Q: The target is an ImmA/IrrE family metallo-endopeptidase from Lactobacillaceae: MNDFIKSIVKTVTERYGTSDPFVIADKSGISIRYVPFDKEPLGQAINFHGQPMILIADILKDSRQRYFVCAHELGHAIEHEDLAGYYASNNHNKGKIEVEADKFAVVLLSELYVEENDDYPHNWSDLVHSYGFPSWNGSQII

The starting binder is a nanobody: QVQLQESGGGLVQAGGSLRLSCAASGNISLGGIVGWYRQAPGKEREFVAAIIATGFIFYADSVKGRFTISRDNAKNTVYLQMNSLKPEDTAVYYCASNFGTYWGQGTQVTVSS

In silico complex, binder last:
Amino acid sequence: MNDFIKSIVKTVTERYGTSDPFVIADKSGISIRYVPFDKEPLGQAINFHGQPMILIADILKDSRQRYFVCAHELGHAIEHEDLAGYYASNNHNKGKIEVEADKFAVVLLSELYVEENDDYPHNWSDLVHSYGFPSWNGSQII
Amino acid sequence: QVQLQESGGGLVQAGGSLRLSCAASGNISLGGIVGWYRQAPGKEREFVAAIIATGFIFYADSVKGRFTISRDNAKNTVYLQMNSLKPEDTAVYYCASNFGTYWGQGTQVTVSS
């Protein structure tokens, strides 16, 4: 079965010439803002008066981790009809939704890694170093 | 168990039109990302169109200008309007939601020359 996520990433990359999540958000009508979150969250996808937005903790403004956070929240923004309400109110769906957003971030940023390095990531640490993925998730994805 | 169901396929002459529907059972919302795929005999399944939660739409180059994806949130239904059909559009058409977590069983579209 073809991976739906891979199909979307391929289509977007071909159309826009990049897998950069910040460019994709902009081209998809999703605004990105840096906000002074205290500790958590590091990012959040919301709908503000009909405007889809990705909020990123301002402490990440110069961090490679902003890429992971942006890609993960982009997955939420393209998946959820109501970014704050519908899925967040159901504990069983919340874990599944987060896994889906993580999968989207892996596929998207692996393609960005190819774009930037002319090689596919060989291991999880390549994604951790390049884009700030959590260091504890790597054995299950690549 | 069937969670998504396509309908509206059939036999049509080249140049004709069909409208496919994708409906979800149970607690599956089609208000998020929904995509259409197709598979012709002896070929790999290929992407056709998708609509995301914000309403933004993607099309495969082969169908741009001829196919239109749309959504009716009140009916929890996604549509694929297929115009100017060609024999090359002959395939089983599948809908998928939630990044490919849920798939329908497919509906046959046959375009005669």

Where does it sit?

A: On a largely helical surface that includes target Phe4, Ile8, Ile78, Glu79 and Glu100. Numbering is sequential along each chain, with no antibody scheme. All structures and binding effects here are computed, not measured.

Q: Taking the start as the running best, how does the replacement I52L change binding?

A: It sharply erodes predicted binding. Binder Ile52, in CDR2, rests against target Ile78, and with leucine the nanobody cannot be placed reliably. The contacts do not explain why so small a change costs so much.

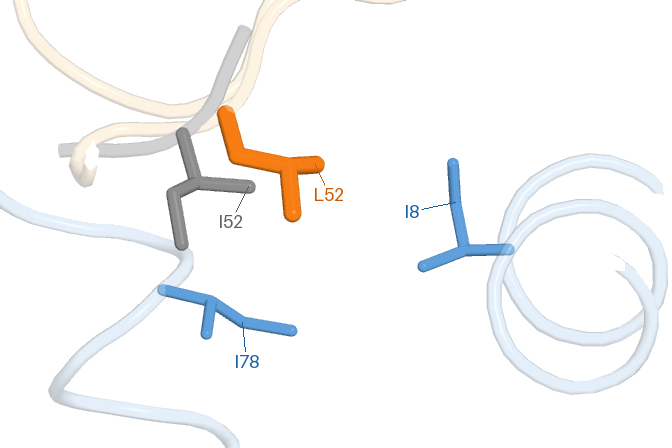
I52L beside target Ile8 and Ile78, with the old side chain gray, the new one orange and target residues blue. Each close-up shows one of several predicted models, with close polar atoms joined by dashes; the text follows the consensus of the predictions, so the two can differ.

Q: After T101D, does binding go down?

A: Yes, predicted binding falls steeply. Binder Thr101, in CDR3, hydrogen-bonds to target Glu100. Aspartate would put one negative charge near another, which may be why no dependable complex emerges.

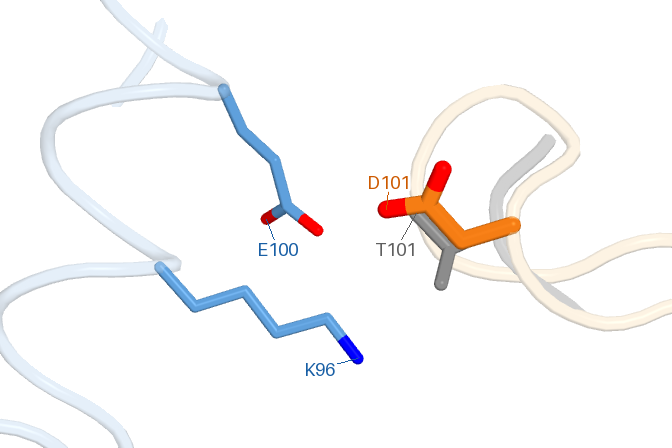
T101D, overlaid on the earlier pose, near target Lys96 and Glu100.

Q: Do A50V, I52L and F56S together tend to improve or spoil binding?

A: They are predicted to improve it greatly, making this candidate the running best. In CDR2, Val50 presses against target Ile8, which alanine only grazes; Leu52 keeps the contact with target Ile78; and Ser56 gives up phenylalanine's contact with target Ser28. Binder Ile33 gains a backbone hydrogen bond to target Glu79, and binder Phe58 reaches target Arg15, though some other packing is lost. Since I52L alone fares badly, one or both of its companions probably supply the benefit.

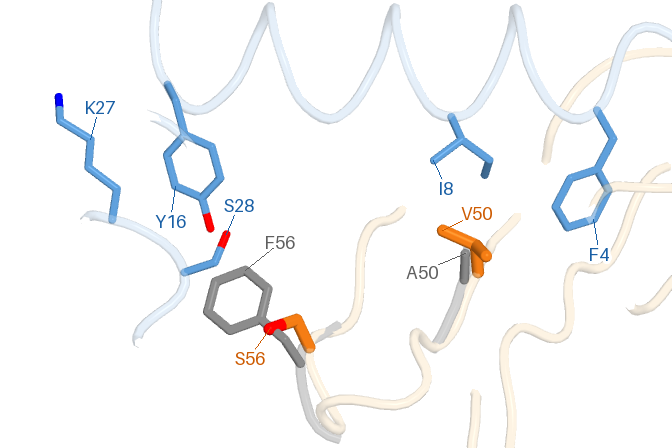
F56S and A50V with target Phe4, Ile8 and Ser28.

Q: With those three carried forward, what does T54W do to binding?

A: It erodes modelled binding badly. Thr54 in CDR2 touches target Ile30, while tryptophan also reaches target Ser28, Pro52, Ala77 and Ile78. Binder Ala53, however, loses contact with target Glu79, so the bulky ring may shift the loop unfavorably.

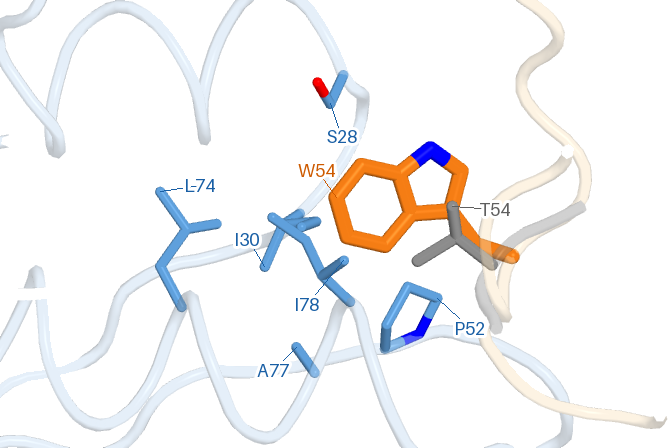
T54W among target Ser28, Ile30, Pro52, Ala77 and Ile78.

Q: Does binding drop with G31W, I33K and F58S?

A: Yes, a large drop is predicted, with no trustworthy placement. Binder Gly31 only brushes target Glu81, but binder Ile33 lies against target Phe4, Ile8 and Glu79, and binder Phe58 covers target Thr11, Val12 and Arg15. Making both hydrophobic side chains polar plausibly hurts, though no single replacement can be blamed.

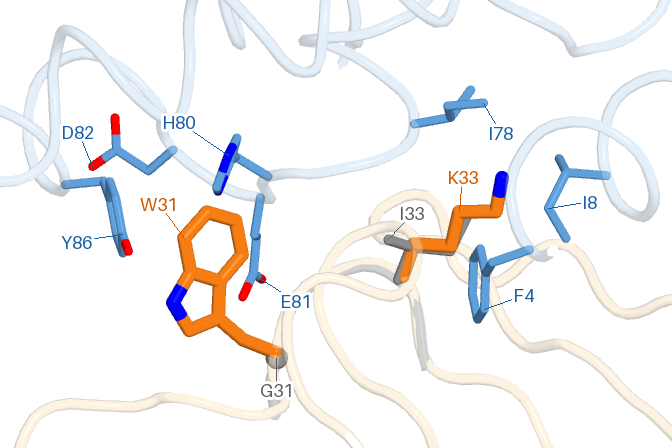
I33K and G31W, overlaid on the earlier pose, near target Phe4, Ile8 and Glu81.

Q: Is F99L likely to improve or spoil binding?

A: It seems to do neither in the prediction, so Phe99 stays. At this CDR3 position, leucine keeps contact with target Phe4, Ile5, Glu79 and Glu100 but loses Gly75, Ile78 and Phe104. Binder Ile33 picks up target Ile78, which may compensate.

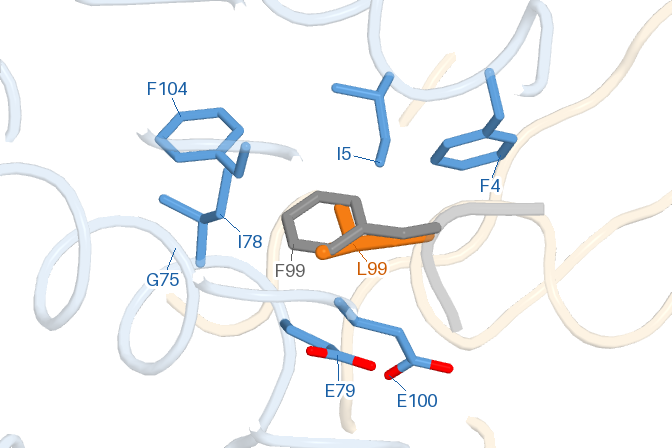
F99L among target Phe4, Ile5, Ile78, Glu79 and Phe104.

Q: How does T54D affect binding?

A: It severely erodes predicted binding, leaving the nanobody's position uncertain. Binder Thr54 leans on target Ile30, a nonpolar neighbor that probably suits a charged carboxylate poorly.

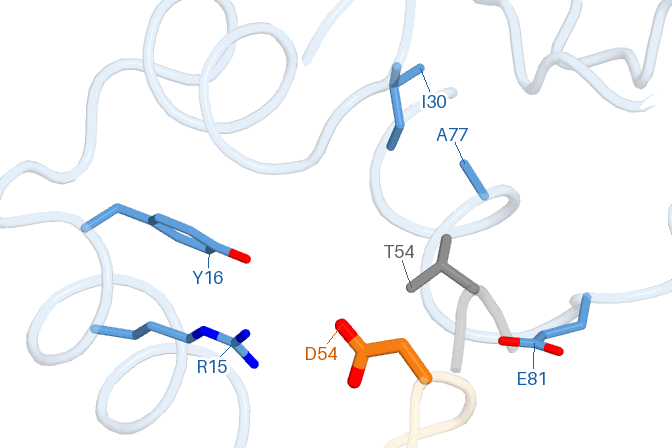
T54D near target Arg15, Tyr16, Ile30 and Ala77.

Q: After N27L, A53K and T101R, is binding lower?

A: Yes, it is computed to be far lower, with no convincing complex. Binder Asn27 hardly meets the target. Binder Ala53 fits against target Ile78, Glu79 and His80, sharing a backbone hydrogen bond with Ile78, and binder Thr101 touches target Lys96 as well as Glu100. Lysine might crowd the backbone pairing and arginine might repel Lys96, but the effects cannot be separated.

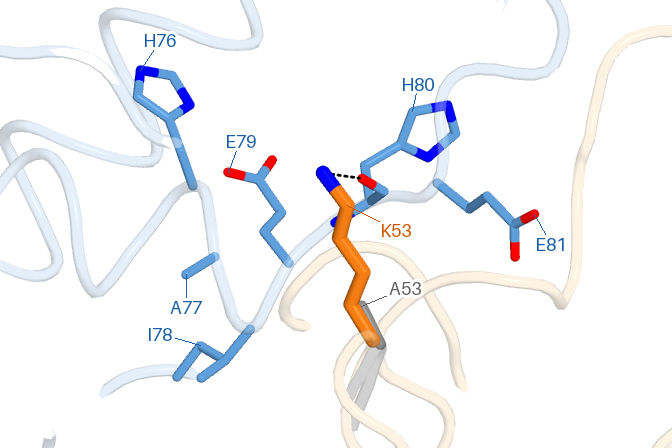
A53K beside target Ile78, Glu79 and His80.

Q: Do I33L, V50A and A53D improve binding or spoil it?

A: They are expected to spoil it badly, and no reliable pose appears. Binder Ile33 and Val50 both touch target Ile8, so reshaping one and shortening the other may loosen that patch. Aspartate would also sit near acidic target Glu79.

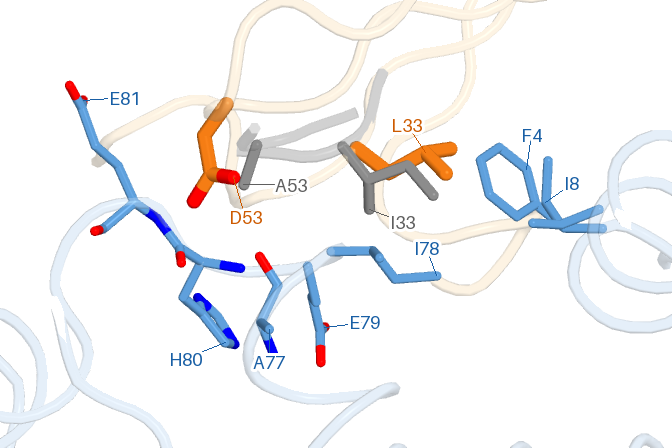
A53D and I33L, overlaid on the earlier pose, near target Ile8, Ile78 and Glu79.

Q: How does F58E change binding?

A: It greatly erodes predicted binding. The CDR2 ring spans target Thr11, Val12 and Arg15. Glutamate could in principle pair with that arginine, yet the candidate has no settled placement, suggesting that the ring's packing matters more.

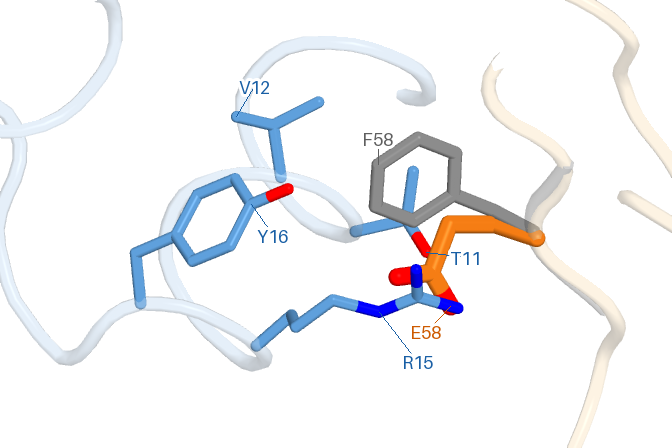
F58E, overlaid on the earlier pose, beside target Thr11, Val12, Arg15 and Tyr16.

Q: Does binding go down after N98I?

A: Yes, predicted binding goes down. Asn98 in CDR3 skims target Glu79, His80, Tyr86 and Glu100, and isoleucine's contacts are similarly faint. Binder Thr101 loses its hydrogen bond to target Glu100, perhaps a sign that the loop shifts.

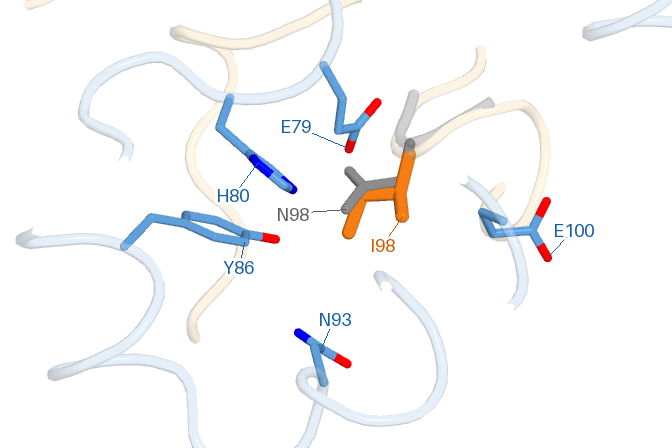
N98I near target Glu79, His80, Tyr86, Asn93 and Glu100.

Q: Do G32N, I33S and T101A tend to help or harm binding?

A: They do great harm in the prediction, which yields no firm pose. Binder Gly32 has little contact to lose, but Ser33 would shed hydrophobic packing against target Phe4 and Ile8, and binder Ala101 lacks a polar group for target Glu100. Each replacement's share is unknown.

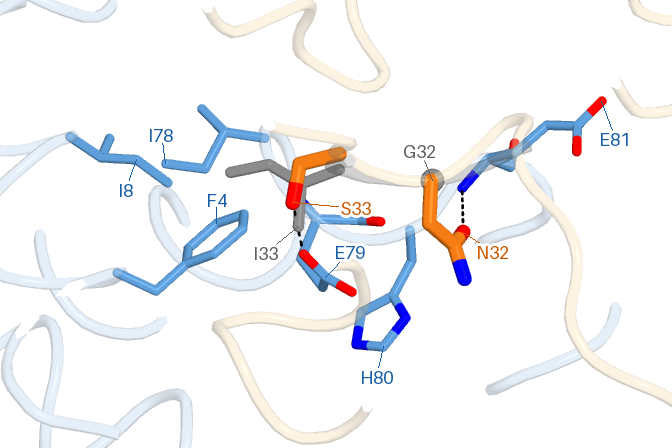
I33S and G32N with target Phe4, Ile8, Glu79 and His80.

Q: What do V50M, G100R and Y102R do to binding?

A: They strongly erode modelled binding, and the arrangement becomes unclear. Methionine may be too long for valine's place against target Ile8. In CDR3, Gly100 lightly touches target Asn2 and Phe4, and Tyr102 grazes target Lys96, so arginines could bring crowding or repulsion.

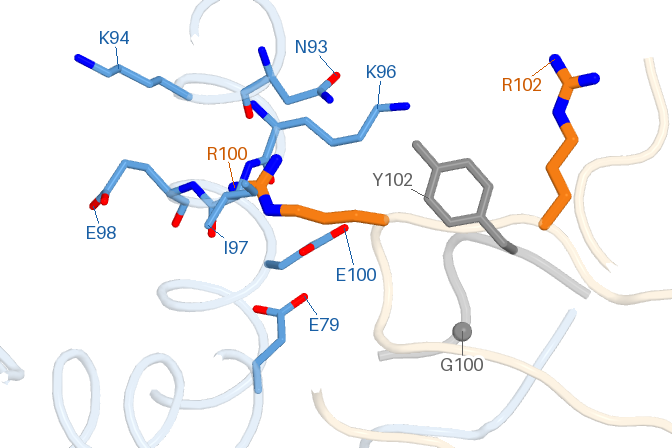
G100R and Y102R, overlaid on the earlier pose, near target Glu79, Lys96 and Glu100.

Q: With V34T, F58Y and N98D, does binding fall?

A: Yes, predicted binding falls a long way, without a credible pose. Binder Val34 only just reaches target Phe4. Tyrosine adds a hydroxyl to the ring lying on target Thr11, Val12 and Arg15, while aspartate brings negative charge near target Glu79 and Glu100. Any of the three could contribute.

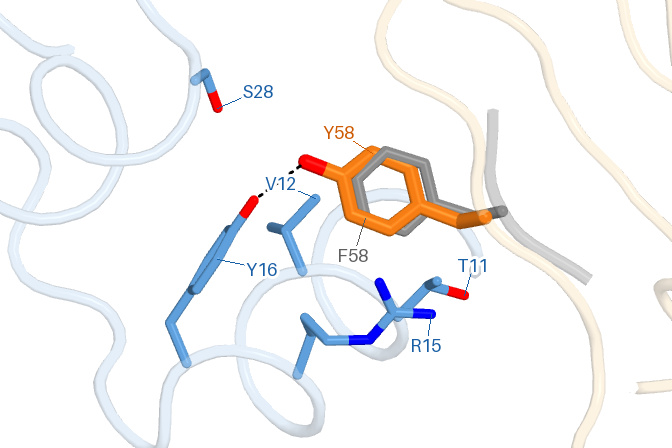
F58Y beside target Thr11, Val12, Arg15 and Tyr16.

Q: Does T101Q tend to improve or spoil binding?

A: It is predicted to improve it, and this candidate becomes the running best. Binder Gln101 keeps threonine's contact with target Lys96 and trades the hydrogen bond to target Glu100 for packing against it. A longer, uncharged polar side chain may fit better beside these opposite charges.

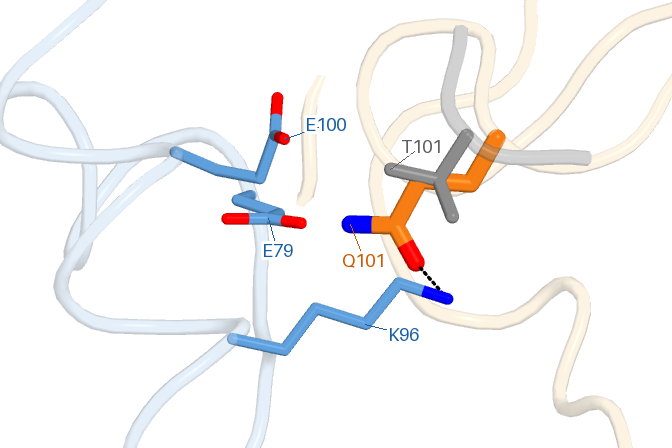
T101Q with target Glu79, Lys96 and Glu100.

Q: With Gln101 carried forward, how does L52P change binding?

A: It erodes predicted binding drastically, leaving no clear placement. Binder Leu52 rests on target Ile78. Proline reaches less far and restricts the backbone, so it may both lose that contact and distort CDR2.

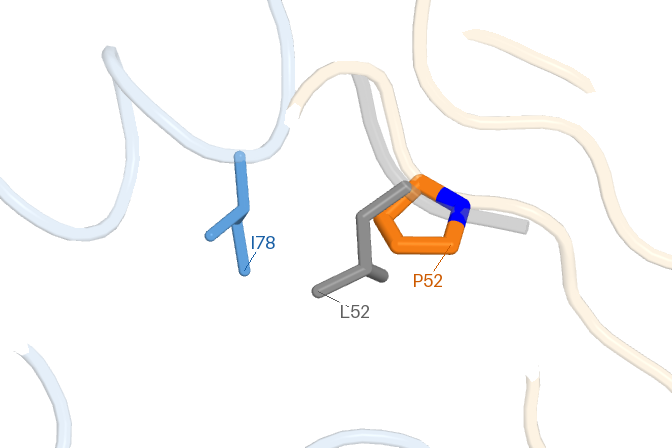
L52P beside target Ile78.

Q: After G32F, A53T and G100K, does binding decline?

A: Yes, it declines steeply in the prediction, and the nanobody sits differently. Binder residue 53 leaves its backbone pairing with target Ile78 for target Lys6, Val107 and Glu111. The two binder glycines skim target Glu79 and Phe4; in their place, Phe32 meets target Val106, Val107, Ser110 and Ile142, and Lys100 brushes target His122 and Asn123. Which replacement drives the move is unresolved.

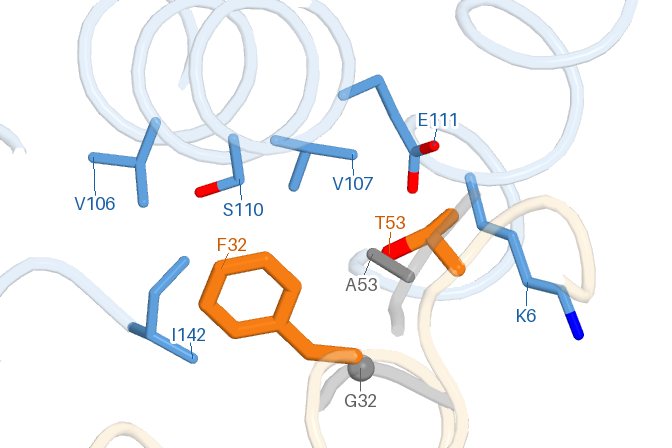
A53T and G32F, with the earlier binder overlaid, near target Lys6, Val107, Ser110 and Glu111.

Q: Which candidate ranks best overall?

A: The one carrying A50V, I52L, F56S and T101Q: QVQLQESGGGLVQAGGSLRLSCAASGNISLGGIVGWYRQAPGKEREFVAVILATGSIFYADSVKGRFTISRDNAKNTVYLQMNSLKPEDTAVYYCASNFGQYWGQGTQVTVSS

Its predicted binding is far better than the start's, and its interface is modelled with moderate confidence.

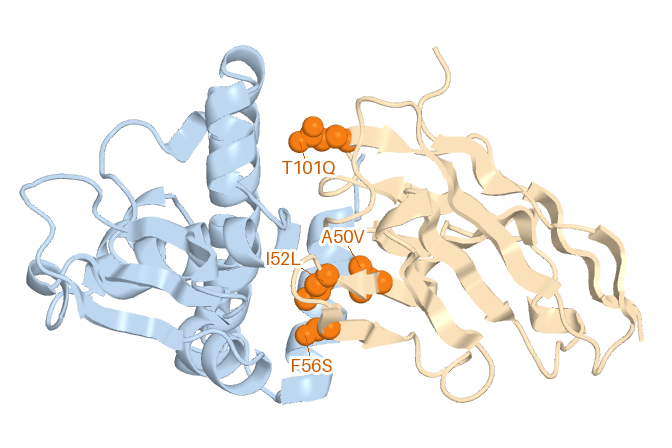
The whole complex, with the target pale blue, the binder pale orange and side chains differing from the start as orange spheres.

Q: What does this target want from a binder?

A: The predictions favor hydrophobic cover for its helices: binder Ile33 and Val50 at target Ile8, binder Leu52 at target Ile78, and binder Phe58 along target Thr11, Val12, Arg15 and Tyr16. Binder position 99 accepts phenylalanine or leucine near target Phe4 and Ile5. Framework Tyr37, Phe47 and Trp103 add contacts but remain untested.

On the binder, they also favor a small Ala53, which like Ile33 pairs with the target's backbone, a compact Thr54, and neutral polar Asn98 and Gln101. Val50, Leu52 and Ser56 are supported only as a set. They disfavor acidic residues at 54, 58 and 101, tryptophan at 54, proline at 52 and isoleucine at 98. Replacing Ile33 or enlarging Ala53 also looks risky, though that evidence comes only from combined replacements.